# Side-chain mutations in a minibinder against a Marinococcus esterase/lipase

The target was an esterase/lipase from Marinococcus.

Target sequence: MKTAAENQTIGCLCLHGFTGSPWEVEPIAAVLRACTDWIVETPVLPGHADGSFSIQNRVSYVTWIHAADRAAKKLAAACSTLYVIGFSMGGLLACYVAARYQVERLVLIGMPMEYINPGQFLKDTLLVVGGRARGSLHPWYGVAAEKLKTPGWALREFQQAAHVLRPFVGKVSCPVFIGQGEKDGLVPVRSAVRIYKTVKSPVKQFVLYKNGKHFLFHGPHRHEAVNDVRLFLTSTQINSENLMRTID

Starting binder sequence: MELYIVAISKDDKKAFVIPLENHEEVPKTPPGTKIYLILAENEEEAKEKAEKIRKMKTLEEVYEFISS

The two are predicted to dock like this:
Amino acid sequence: MKTAAENQTIGCLCLHGFTGSPWEVEPIAAVLRACTDWIVETPVLPGHADGSFSIQNRVSYVTWIHAADRAAKKLAAACSTLYVIGFSMGGLLACYVAARYQVERLVLIGMPMEYINPGQFLKDTLLVVGGRARGSLHPWYGVAAEKLKTPGWALREFQQAAHVLRPFVGKVSCPVFIGQGEKDGLVPVRSAVRIYKTVKSPVKQFVLYKNGKHFLFHGPHRHEAVNDVRLFLTSTQINSENLMRTID
Amino acid sequence: MELYIVAISKDDKKAFVIPLENHEEVPKTPPGTKIYLILAENEEEAKEKAEKIRKMKTLEEVYEFISS
């Protein structure tokens, strides 16, 4: 009879991004729940409970870090194996978790490595609003509308989160999957390239989704992205050679 | 290993260590306070690392130290 340690229990922590919700990671979380007996957690970060920030309830970026840490600690105590999926800012939190806890596999989707400039955010938003096309909305208009709802204090908190979390990217040494939409309007492809070069993982995959947008698990390549991540997490053998590929 | 918050005064003359469970203290720090996160075995080690960070001259030095 196998010991308790030989009866592997797998936990998967799925961390959503700034101003987002579990919706951002739900397609992969749902597939893992359907296809495995893993404990899959999709916590809601402080200030994100209703799918948008409350202008009346300020939250500090350290509360997001604390929440990710608590979720990871709980899973690590309950499971023998921990995987982490991080989307956007959730990717930075995932790198921190992987630096502190024994994370066996890490997934980073649309993760920013760039300094976030509040002035550039406002310029980009104003350009989109001023160029609104009659009759239909450019895909970027929806993104601009969400950014206009975001309070300035929240953008400064996100900037501070990125500042304090960035060094932990260089501590990542477990197998890592890096997914990036080519047409991501918020996170440029060069961020994913920088992540690939910065992690210390001997096994790393980089997949670029041509025409892919920021919400990779809800965009044109959603089925391929979900399947790629599922295979990366569920395969007993991960290719030991580093892989970069493009999905049309 | 535990997570510690390092707070460095604007003038670089003081360094403080705030355990993660006390994170509500971070918003109460004066404007211009420099905030970092580090891993350390205990508070004594965290204070030693914070003092090293306080003496560093560039953000690049700090990031390299934290990530090492």

All structures and effects on binding described here were computed, and none was tested by experiment.

## 1. Tyr36Asn and Tyr63Gln

Together, the binder mutations Tyr36Asn and Tyr63Gln increased predicted affinity over the starting design. Tyr36, in strand 3, had rested against target His163, which asparagine only grazed. Tyr63, in helix 3, had hydrogen-bonded to His163 and touched target Arg166 and Pro167; glutamine kept only the proline contact. Binder Ile35 also lost its backbone hydrogen bond to His163. These losses did not explain the gain. The candidate became the reference, the best design so far and the basis for further mutation.

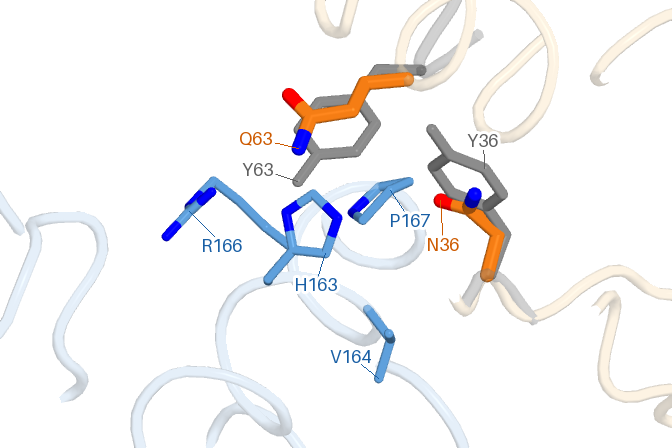
Tyr36Asn and Tyr63Gln, with old side chains in gray, new ones in orange, and target His163, Val164, Arg166 and Pro167 in blue. Throughout, dashed lines are the polar contacts of just the one model drawn; the text counts only contacts that most of the models share.

## 2. Ile66Leu

Ile66Leu was predicted to weaken binding and was not kept. In helix 3, Ile66 had lain against target Pro167 while its backbone hydrogen-bonded to target Lys171. The leucine candidate could not be placed reliably on the target. Since the two residues are isomers, side-chain shape probably mattered here.

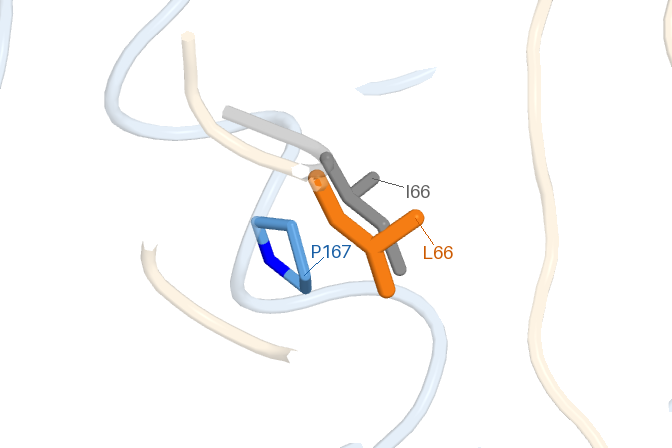
Ile66Leu beside target Pro167.

## 3. His23Leu

With His23Leu, predicted binding was much weaker. His23, in helix 1, had contacted target Val62, Thr63 and His66, hydrogen-bonding to the last. Leucine removed both the flat ring and its polar atoms, and without a dependable model of the complex, either loss could have been responsible. The reference stood.

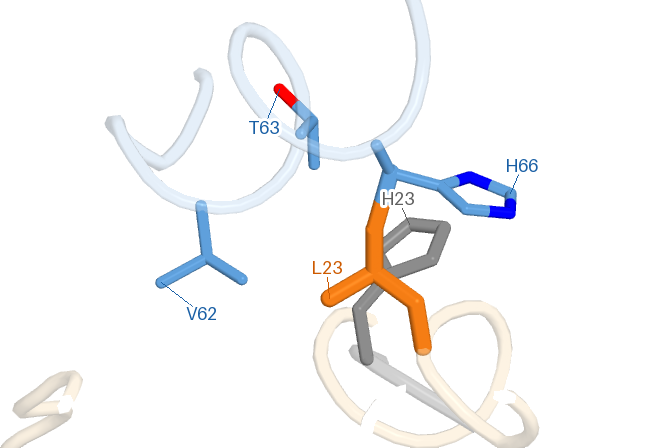
His23Leu with target Val62, Thr63 and His66.

## 4. Leu20Asn

Predicted affinity decreased sharply with Leu20Asn, so leucine was retained. This loop residue had leaned on target His66 and Asp69. Asparagine is similar in size but polar, which suggested a need for nonpolar surface, although the candidate's binding arrangement was uncertain.

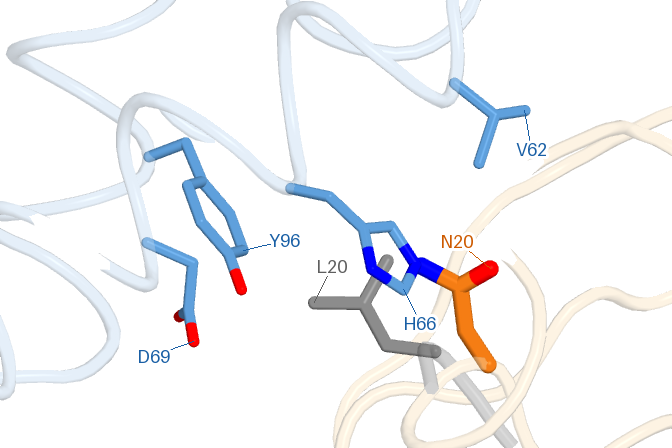
Leu20Asn near target Val62, His66, Asp69 and Tyr96.

## 5. Ile5Phe

Ile5Phe was predicted to strengthen binding. Ile5, in strand 1, had made no consistent target contact, whereas phenylalanine reached target Val62 and Ile65, plausibly covering more of this hydrophobic patch. Elsewhere, binder Leu3 met target Arg100, binder Pro27 met Val62, and binder Ile35 regained its backbone hydrogen bond to target His163. This candidate became the reference.

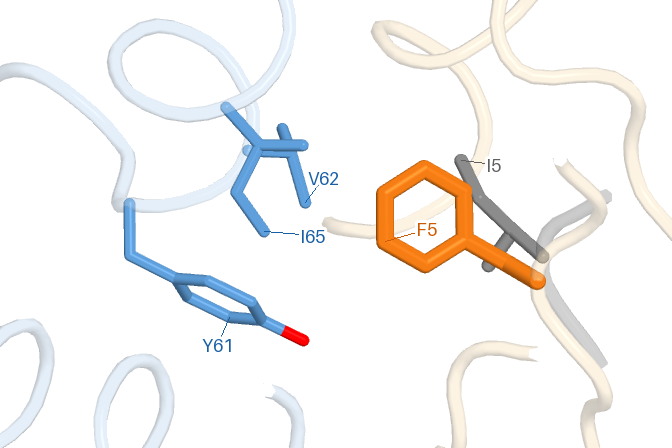
Ile5Phe with target Tyr61, Val62 and Ile65.

## 6. Glu2Gln and Ser67Val

Combining Glu2Gln with Ser67Val gave much lower predicted affinity. In strand 1, neutral glutamine could not maintain the salt bridge from Glu2 to target Arg100. In helix 3, valine kept serine's contact with target Pro167 and added Gly170 and Lys171. Binder Glu21 formed its own salt bridge with Arg100, but Phe5 left its hydrophobic patch. The new contacts apparently did not offset the losses. Neither mutation could be blamed alone, and both were dropped.

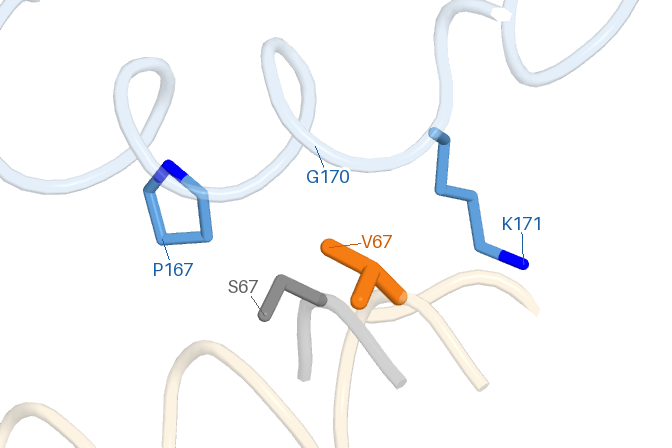
Ser67Val with target Pro167, Gly170 and Lys171.

## 7. Asn36Tyr

The reversion Asn36Tyr increased predicted affinity and was carried forward. Where asparagine had only brushed target His163 and Val164, tyrosine again lay against the histidine, probably offering its ring a broader surface. This suggested that the gain in candidate 1 had come from Tyr63Gln, although that mutation was never tested alone.

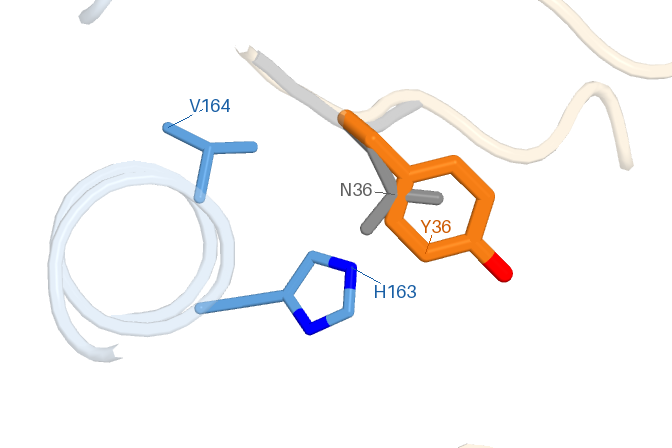
Asn36Tyr beside target His163 and Val164.

## 8. Ile66Gly

Predicted binding was far weaker with Ile66Gly, and the reference was unchanged. No trustworthy placement emerged. Glycine has no side chain to set against target Pro167 and tends to destabilize helices, so both packing and the support for the backbone hydrogen bond to target Lys171 may have suffered.

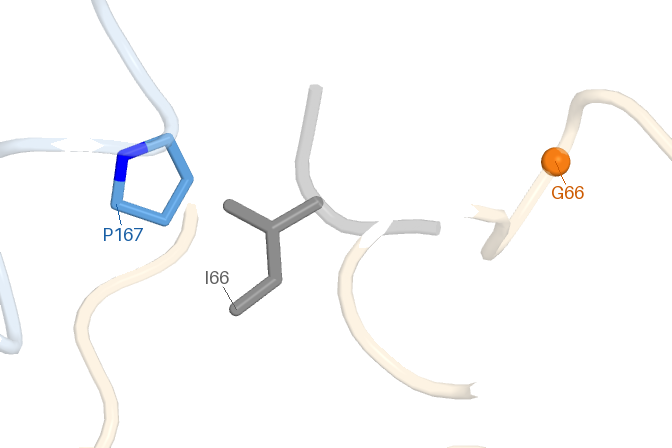
Ile66Gly near target Pro167, with the variant laid onto the earlier design's pose.

## 9. Gln63Ile and Ser67Ile

The pair Gln63Ile and Ser67Ile greatly decreased predicted affinity and was discarded. Both helix 3 residues had engaged target Pro167, Gln63 through packing and Ser67 through a hydrogen bond to its backbone. Isoleucine is nonpolar and much bulkier than serine, but the modeled complex was too uncertain to show which change mattered.

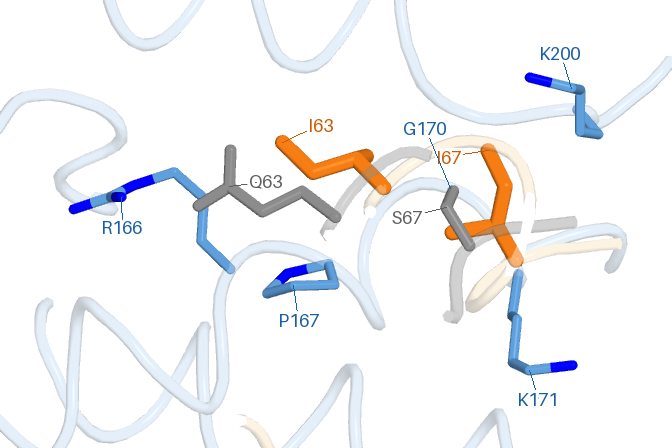
Gln63Ile and Ser67Ile with target Arg166, Pro167, Gly170, Lys171 and Lys200.

## 10. Leu39Ser

Leu39Ser was predicted to weaken binding severely. From strand 3, Leu39 had nestled among target Ala99, Arg100, Phe168 and Lys171. Small, polar serine presumably could not fill this space, bordered by nonpolar groups and the hydrocarbon stems of charged residues. Its own contacts could not be established, and leucine stayed.

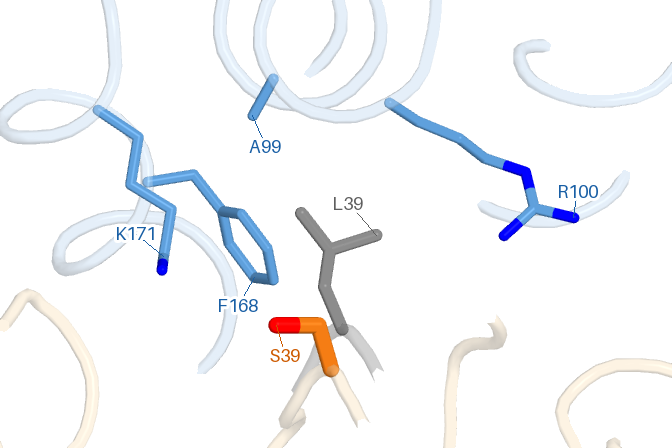
Leu39Ser with target Ala99, Arg100, Phe168 and Lys171.

## 11. Leu20Asn and Val26Leu

Predicted affinity was much lower when Leu20Asn was paired with Val26Leu. Asn20 lost leucine's contacts with target His66 and Asp69, while Leu26, in helix 1, touched target Val62 as valine had. Binder Leu3 also lost target Arg100 and Phe168, and binder Phe5 exchanged target Ile65 for Tyr61. Given candidate 4, Leu20Asn was the likelier cause. Neither mutation was kept.

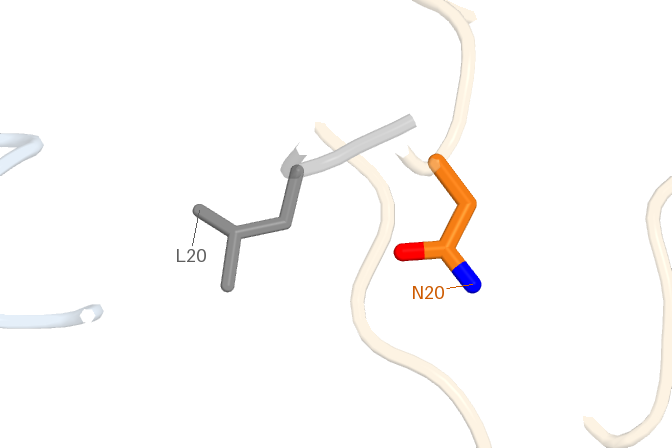
Leu20Asn, with the old binder laid onto the new pose and no target residue near enough to be drawn.

## 12. Leu20Tyr

Leu20Tyr made predicted binding much weaker and was rejected. The binder's position on the target became uncertain. With both a polar amide and a large aromatic ring disfavored, the site by target His66 and Asp69 appeared to suit a medium-sized aliphatic side chain.

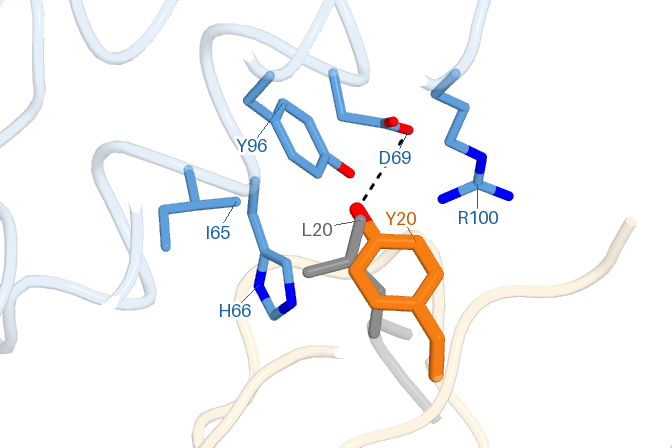
Leu20Tyr near target Ile65, His66, Asp69, Tyr96 and Arg100.

## 13. Leu3Thr

Leu3Thr made predicted binding much stronger and entered the reference. Leu3, in strand 1, had touched target Tyr96, Arg100 and Phe168. Threonine kept only Tyr96 but added a hydrogen bond to it. Binder Leu37 now reached Tyr96 too, while binder Leu39 lost target Lys171. A compact side chain with a well-placed hydroxyl seemed more valuable here than wider nonpolar contact.

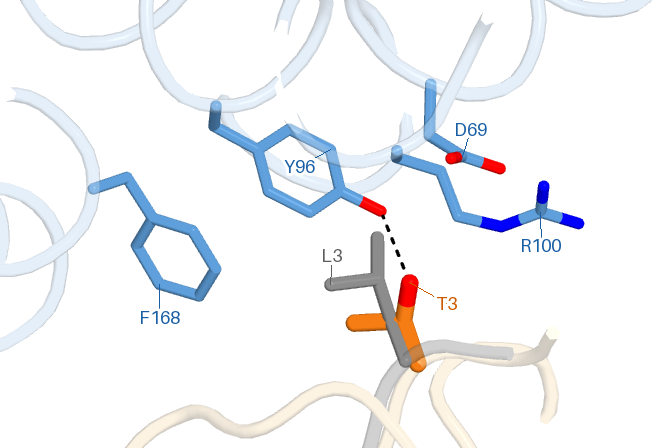
Leu3Thr with target Asp69, Tyr96, Arg100 and Phe168.

## 14. Thr3Tyr

With Thr3Tyr, predicted affinity decreased steeply. Tyrosine hydrogen-bonded to the backbone of target Tyr96 and spread across Tyr96, Arg100 and Phe168, as leucine had. Meanwhile, binder Ile66 lost its backbone hydrogen bond to target Lys171. The large ring placed its hydroxyl farther out and may have altered how the binder sat. Threonine was retained.

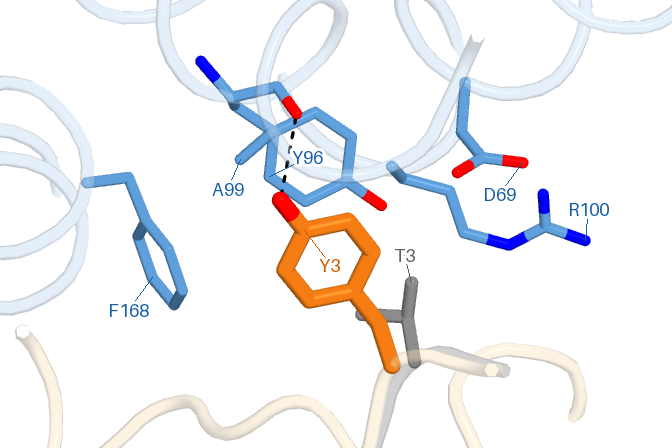
Thr3Tyr with target Asp69, Tyr96, Ala99, Arg100 and Phe168.

## 15. Glu2Ile and Phe5Ala

The candidate carrying Glu2Ile and Phe5Ala had lower predicted affinity and was set aside. Isoleucine gave up the salt bridge to target Arg100, and alanine was too short to reach target Val62 and Ile65. Binder Leu20 and His23 gained backbone hydrogen bonds to target His66 but lost some of their earlier packing. Either mutation could have contributed.

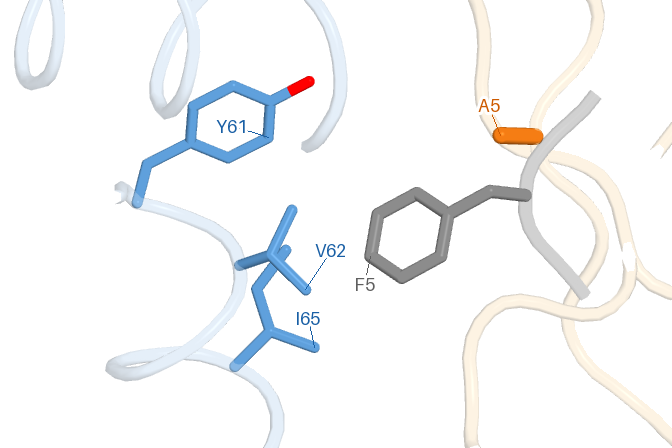
Phe5Ala with target Tyr61, Val62 and Ile65.

## 16. Thr3Ser

Thr3Ser left predicted affinity about the same. Serine preserved the packing and hydrogen bond with target Tyr96 and added a hydrogen bond to target Arg100, without evident benefit. The small size and hydroxyl shared by serine and threonine therefore seemed to be the useful features. The reference kept Thr3.

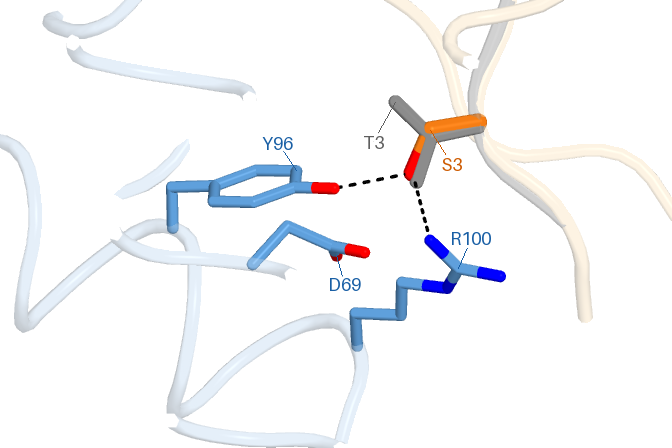
Thr3Ser with target Asp69, Tyr96 and Arg100.

## 17. Tyr36Arg and Ser68Ala

Predicted binding was essentially unchanged by Tyr36Arg with Ser68Ala, and neither was adopted. Arginine replaced ring packing against target His163 with a hydrogen bond, perhaps balancing the loss of binder Ile35's bond to His163 and binder Phe5's contact with target Ile65. At the binder's C-terminus, the hydrogen bond to target Lys171 used the backbone and survived the change to alanine.

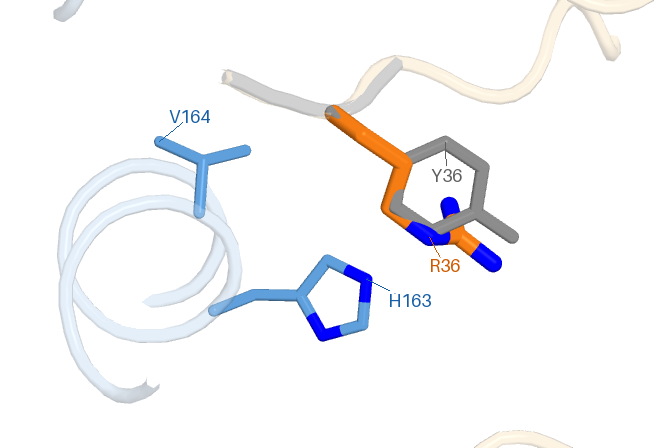
Tyr36Arg beside target His163 and Val164.

## 18. His23Phe

His23Phe gave a predicted affinity similar to that of the reference, which remained in place. Phenylalanine still covered target Val62, Thr63 and His66, although the hydrogen bond to His66 disappeared and binder Phe5 lost target Ile65. Set beside His23Leu, this suggested that a flat ring mattered more than the hydrogen bond.

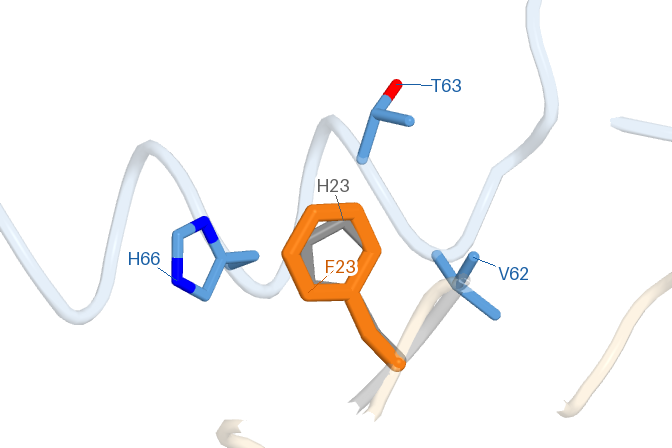
His23Phe with target Val62, Thr63 and His66.

## The final design and what the predictions favored

Candidate 13 was the best overall. It differed from the start by Leu3Thr, Ile5Phe and Tyr63Gln, with much higher predicted affinity and a confidently modeled interface.

Final binder sequence: METYFVAISKDDKKAFVIPLENHEEVPKTPPGTKIYLILAENEEEAKEKAEKIRKMKTLEEVQEFISS

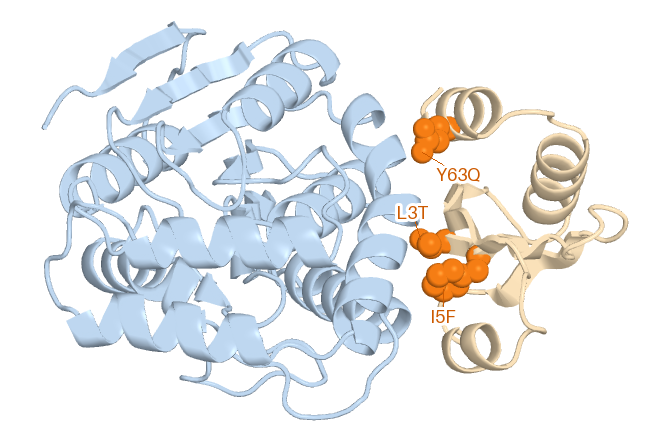
The final complex, with the target in pale blue, the binder in pale orange and side chains that differ from the start as orange spheres.

Along the target helix bearing Val62, Ile65 and His66, the predictions favored binder phenylalanine at position 5, leucine at 20 and an aromatic ring at 23. Near target Tyr96 and Arg100, they favored threonine or serine at 3, leucine at 39 and probably glutamate at 2, which was changed only in double mutants. Binder Leu37, never varied, bridged target Ile65, Tyr96, Val164 and Phe168.

From target His163 to Lys171, the preferred binder residues were tyrosine at 36, with arginine apparently tolerated, and isoleucine at 66. Glutamine at 63 and serine at 67 had support only from paired mutations.

The predictions argued against large side chains at 3, asparagine or tyrosine at 20, leucine at 23, serine at 39, and leucine or glycine at 66. On this largely helical surface, matching the size and shape of each site appeared to matter more than adding contacts.